# Changing a nanobody against an Emiliania huxleyi J domain-containing protein

The target, a J domain-containing protein from Emiliania huxleyi: MNPTNAAQALLKSLDDLIEFRPGTKWAKAVERILEASDHYAVLGLTPEAVSADPSAPKQKYKRLALEVHPDKNKAGGAEAAFKKLNEAHETLSDSKKRREYD

The starting nanobody, numbered sequentially along its chain: QVQLQESGGGLVQAGDSLRLSCTTSGSDIFILKMGWFRQAPGEEREFGASIWADGDTNYADSVKGRFTISRDNAKNTVYLQMNSLKAEDTAVYYCAAGAAGSTYKGTRFDYWGQGTQVTVSS

Predicted starting complex, target first:
């Protein structure tokens, strides 16, 4: 890596520290998912909403995955939130797994 | 699973423009990110540009300002508009895609096209 690339990498790291600090929308998205008590809360859905629209878990997952993906969201806990999100999506998008969970 | 097909490569003169296309097919998997890489003969494959499903873009410094990545969600197609081409842009250009739900490597590119040749003559 030449000196210009190293300087640019450092500036990127400093920007990440500011952009992803506690209280930002990025950090809040991670905190909400980590604090969610069940798969429905993770996706921001109710059992009734999923019954009415079985595609709702996938639709929520698409948006939420972009919010907490660890390569996009550098806030602390992003990897754990993303794993929790994946579990919620996997469970609630499969009718058999959903019945077992409920 | 996901198949990627590049098109639009060819031979052009320095200063010309060229648009590459990449279409995904056969996907049951939600694609979070797409990108373009390039590889000149004898060189390592290098990042060119990427675009997230929400439209966020990233560019390598060597192409910033000259290349524009965009996507058509309805067609599952990503484009690379290449303007002000230089001889050093000569390379095989590869389309790549990263899927959701994988490990941290799922933020990397899991699927790759076969490549399309771009040759820029002086």

All structures and binding outcomes here came from computation, not experiment.

1. The predicted binding call for W52->F, A53->L and T107->S was a loss. In the starting nanobody's CDR2 loop, W52 lay against target H69, D71 and K72, and A53 against target L66, while T107 in CDR3 hydrogen-bonded to target D71. The new design could not be placed reliably, so its contacts offered no explanation. The starting design remained the running best.

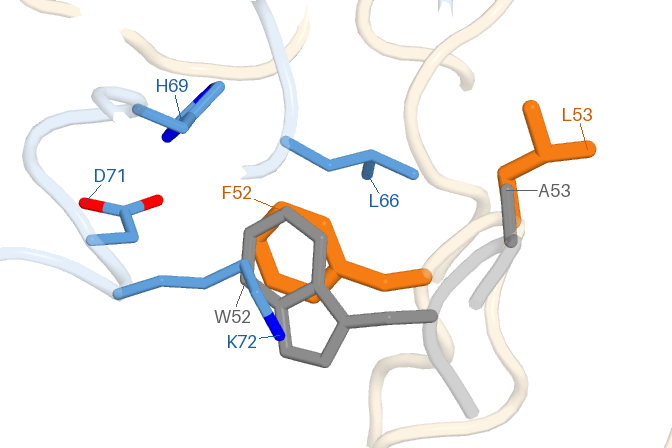
W52->F and A53->L, with old side chains in gray, new ones in orange, and target L66, H69, D71 and K72 in blue. In every panel, a dashed line is a polar contact in that particular model; the discussion ignores those that don't recur across predictions.

2. My guess from the modelling was that F30->W, D54->E and G106->L greatly weakened binding. F30 in CDR1 had rested on target K62, D54 in CDR2 had formed a salt bridge with target K72, and G106 in CDR3 had no stable partner. All three changes added bulk, which may have spoiled the fit, but no trustworthy pose emerged to show it.

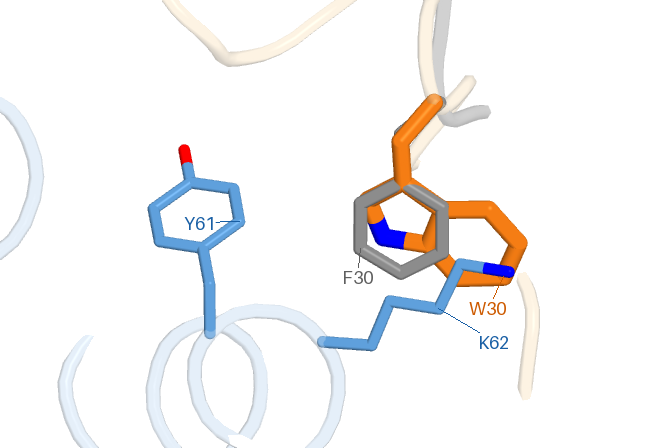
F30->W beside target Y61 and K62.

3. The computed effect of F30->D and W52->Q on binding was strongly detrimental. Two aromatic rings, one covering target K62 and the other target H69, D71 and K72, gave way to smaller polar groups. Lost packing surface was a plausible cause, though the new arrangement was uncertain.

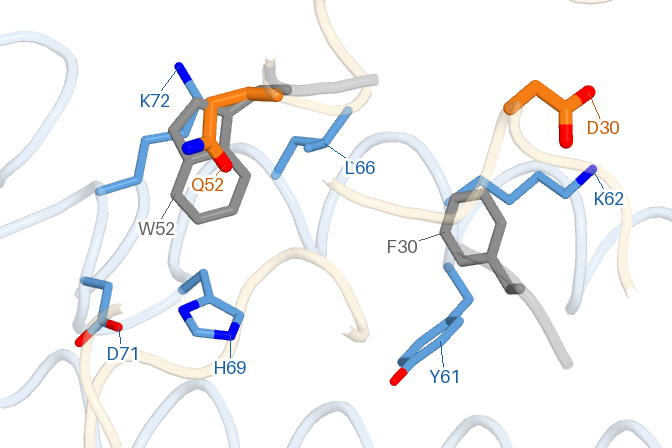
W52->Q and F30->D with target Y61, K62, L66, H69, D71 and K72.

4. Introducing S102->W, G106->P and T107->N into CDR3 brought a predicted improvement in binding. W102 only grazed target N86, as the serine had, and P106 brushed target D71. N107 made a backbone hydrogen bond with target D71, replacing the threonine's hydrogen bond and packing. In CDR1, K33 gained a salt bridge to the same aspartate, perhaps because the altered loop seated the nanobody differently. No single change could claim the credit, and all three entered the running best.

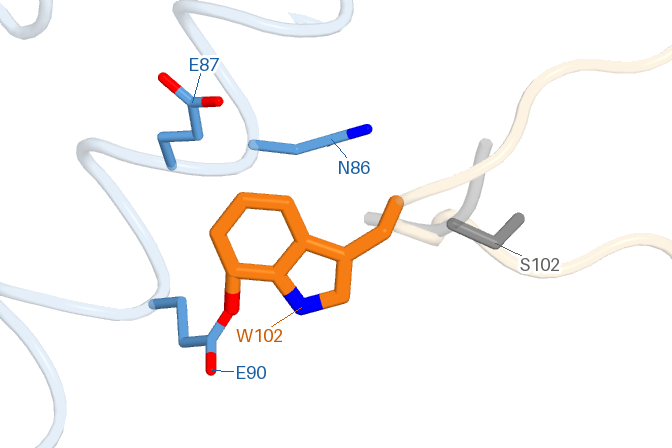
S102->W near target N86, E87 and E90.

5. With W102->G and P106->S, the nanobody's modelled hold on the target tightened. Where the bulky tryptophan had hardly reached target N86, G102 formed a backbone hydrogen bond with it. S106 skimmed target D71 much as the proline had. Glycine permits backbone angles that other residues resist, and removing a proline frees a loop further, so CDR3 may have settled more comfortably. This design became the running best.

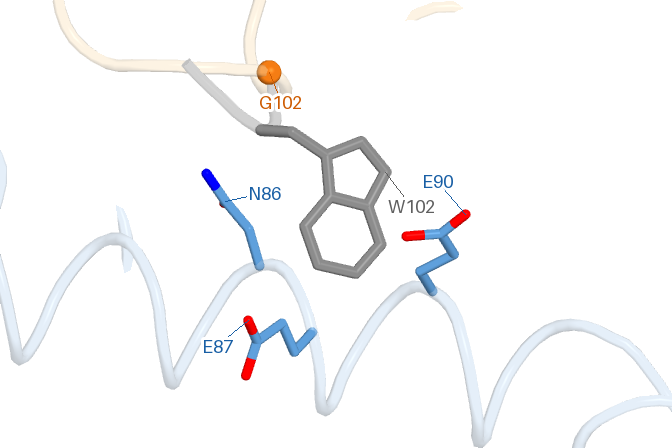
W102->G near target N86, E87 and E90.

6. The predicted binding call for L32->I in CDR1 was a gain. In the running best, the leucine had made only glancing contact with target A65, L66, H69 and F82, whereas isoleucine packed against A65, L66 and H69. The two are equal in size, but isoleucine branches closer to the backbone, a shape that apparently suited this largely nonpolar patch. Backbone hydrogen bonds also appeared from nanobody D28 to target K58 and from nanobody A100 to target N86. I32 joined the running best.

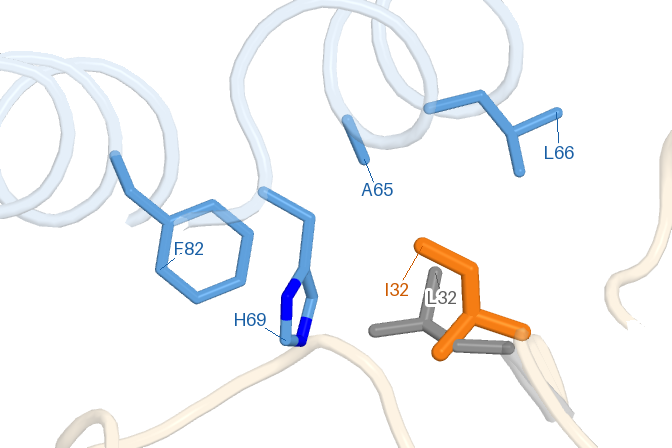
L32->I among target A65, L66, H69 and F82.

7. My reading of the prediction was that W52->F, Y104->K and N107->S weakened binding sharply. Y104 in CDR3 had nestled against target H69, P70, D71, E79 and F82 and hydrogen-bonded to D71, but lysine found no lasting contact. S107 lost the backbone bond to target D71, as did nanobody A100 to target N86. F52 kept the tryptophan's partners, making the missing tyrosine the likelier, though unproven, culprit.

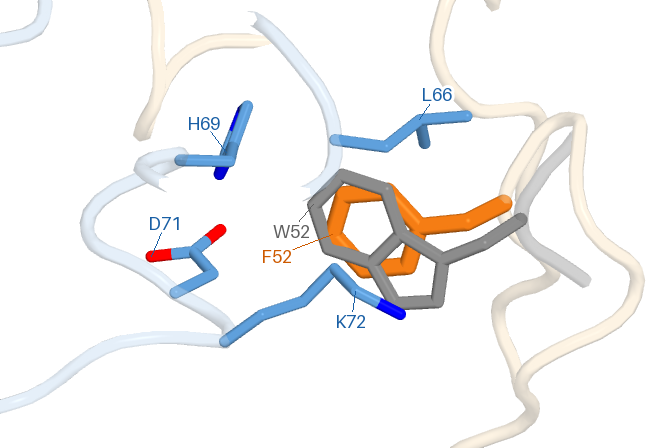
W52->F with target L66, H69, D71 and K72.

8. The effect of K33->Q, W52->F and Y104->K on predicted binding was severely detrimental. Neutral Q33 reduced the salt bridge with target D71 to a hydrogen bond, F52 kept the same neighbors, and K104 again disengaged. The nanobody shifted, losing its A53 packing on target L66 and its backbone bonds from D28 and A100. Nanobody R108 picked up a salt bridge to target D71, evidently too little compensation.

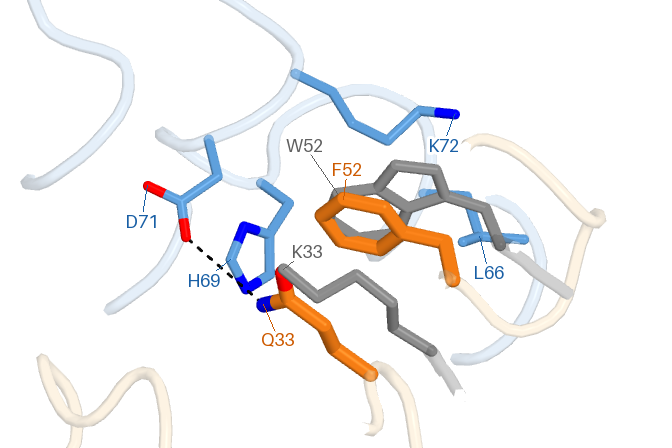
W52->F and K33->Q with target L66, H69, D71 and K72.

9. Introducing Y104->N and N107->D produced a steep decline in computed binding. The small asparagine kept none of the tyrosine's contacts, and D107 merely brushed target D71, where two negative charges may have repelled each other. The damage extended further: nanobody K33 lost its salt bridge, and nanobody A100 and G102 lost their backbone bonds to target N86.

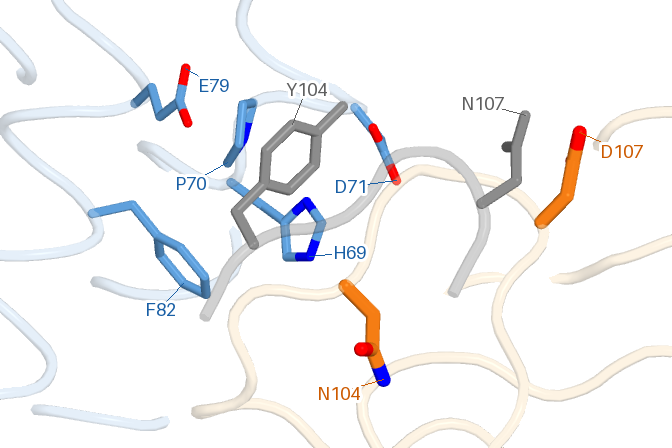
Y104->N and N107->D beside target H69, P70, D71, E79 and F82.

10. With D54->Y, the nanobody's expected hold loosened dramatically. The aspartate had leaned on target L66 while pairing with the positive charge of target K72, and the tyrosine design had no dependable pose. Because this change came alone, the loss could be traced to this CDR2 position. The missing charge, the added bulk or both may have been responsible.

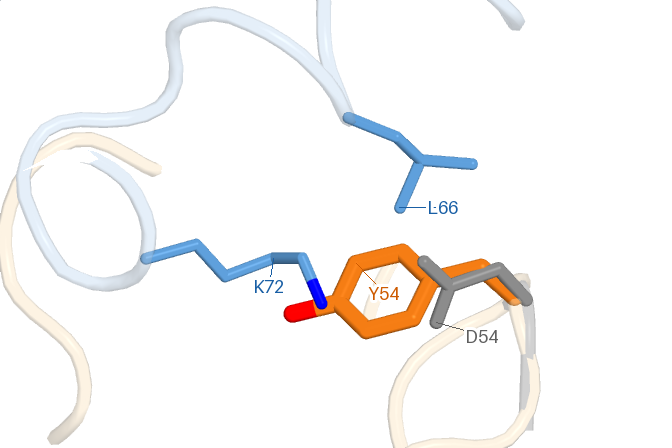
D54->Y beside target L66 and K72.

11. The computed binding call for I32->F and Y104->R was a heavy loss. Phenylalanine may have been too large for the isoleucine's spot on target A65, L66 and H69, and flexible, charged arginine may have been a poor substitute for a ring against target P70 and F82. The placement was too uncertain to check either idea.

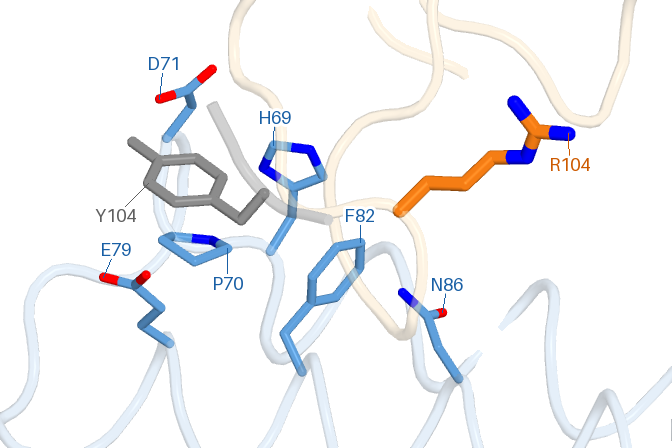
Y104->R with target H69, P70, D71, E79, F82 and N86.

12. My guess from the calculations was that A53->E, D54->R and N107->L weakened binding greatly. The first put a charge where alanine had met nonpolar target L66, the second reversed the charge facing target K72, and the third replaced a polar partner of target D71. Any of these could have hurt, and no convincing pose was found.

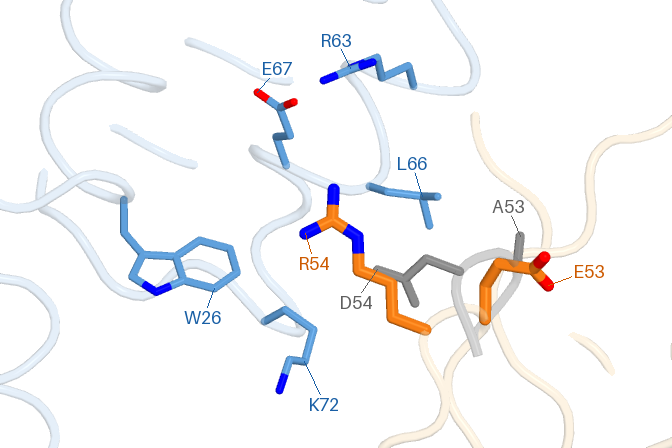
D54->R and A53->E with target W26, R63, L66, E67 and K72.

13. The modelled effect of A100->S on binding was roughly neutral. This CDR3 serine kept the alanine's backbone bonds to target Y61 and N86, adding another hydrogen bond to Y61 and packing against target F82. However, nanobody I32 lost its packing on target H69, and nanobody G101 its backbone bond to target Y61. The gains and losses seemed to cancel, and the running best kept alanine.

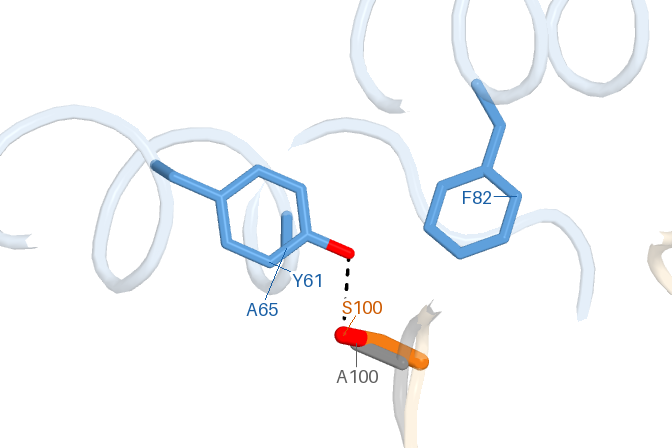
A100->S among target Y61, A65 and F82.

14. Introducing D28->E, I32->N and A53->K gave a large drop in predicted binding. D28 in CDR1 had held target K58 through a salt bridge and a backbone bond, and glutamate kept the charge with a longer reach. The other changes put polar or charged groups where nonpolar ones had met target L66. That seemed the greater mismatch, but the new contacts could not be established.

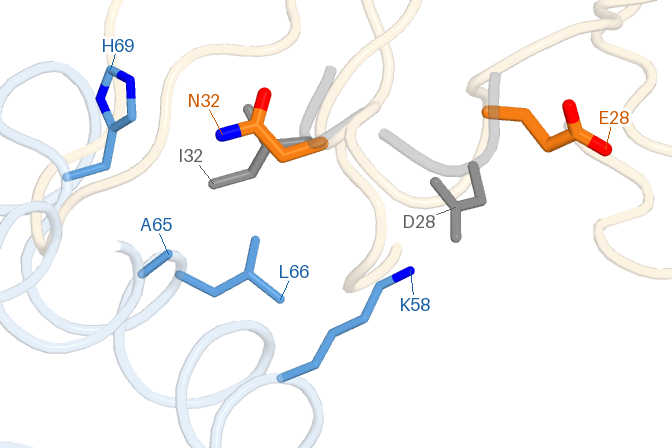
I32->N and D28->E with target K58, A65, L66 and H69.

15. With W52->S, D54->I and Y104->H, the computed hold on the target became far looser. Serine removed the broad ring spanning target L66, H69, D71 and K72, isoleucine could not form a salt bridge to K72, and histidine offered a smaller ring than tyrosine. With no reliable pose, the blame could not be divided.

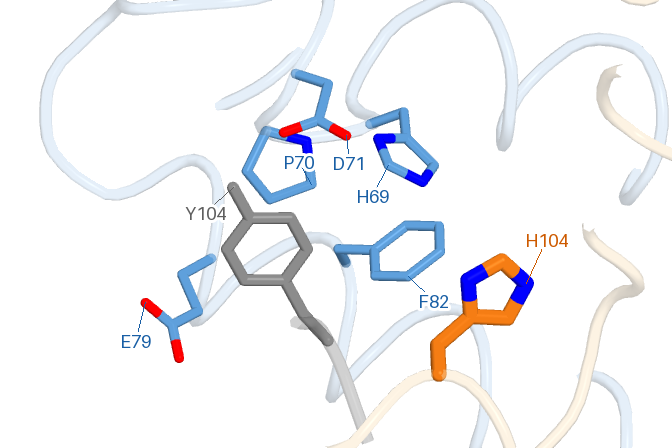
Y104->H beside target H69, P70, D71, E79 and F82.

16. The predicted binding call for F30->M and Y104->E was a large loss. M30 kept the packing on target Y61 and K62 and also reached target K58. E104 made no stable contact, plausibly because it lacked the ring and brought a negative charge toward target D71 and E79. The nanobody shifted, pulling its I32 off target A65 and L66 and its W52 off target L66.

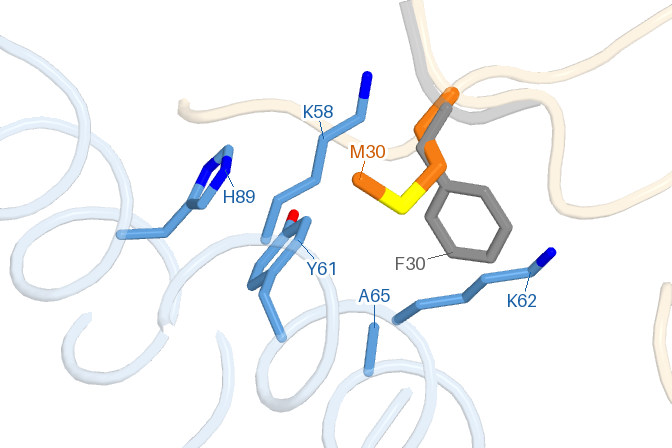
F30->M with target K58, Y61, K62, A65 and H89.

The best overall was design 6, which carried L32->I, S102->G, G106->S and T107->N and was predicted to bind far better than the starting nanobody.

Its sequence: QVQLQESGGGLVQAGDSLRLSCTTSGSDIFIIKMGWFRQAPGEEREFGASIWADGDTNYADSVKGRFTISRDNAKNTVYLQMNSLKAEDTAVYYCAAGAAGGTYKSNRFDYWGQGTQVTVSS

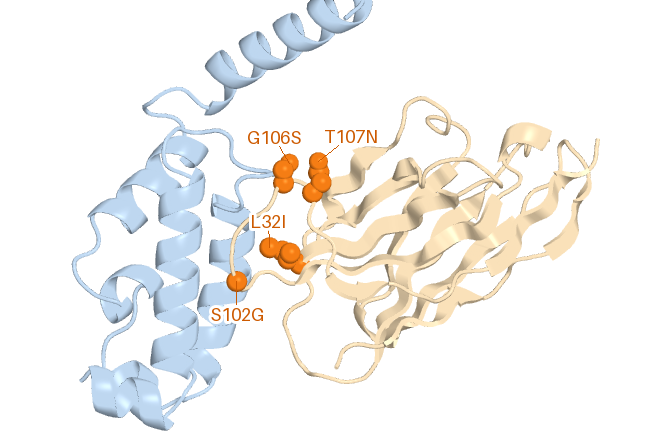
The final complex, with the target in pale blue, the nanobody in pale orange and the side chains that differ from the start as orange spheres.

The predictions favored a binder that gripped the target's H69 to K72 loop with rings and complementary charges. On the nanobody, that meant aromatic W52 and Y104 for packing, positive K33 and polar N107 facing target D71, and negative D54 and D56 facing target K72. Along the target's helices, they favored compact nonpolar side chains at nanobody I32 and A53 beside target L66, supported by nanobody F30 on target Y61 and K62 and nanobody D28 on target K58. Small residues at nanobody positions 100 to 102 suited backbone bonding to target Y61 and N86.

The predictions argued against trading nanobody D54 for a bulky neutral ring. Less directly, since these changes always came with others, they also argued against replacing nanobody W52 or Y104, or putting polar or charged groups at nanobody positions 32 and 53.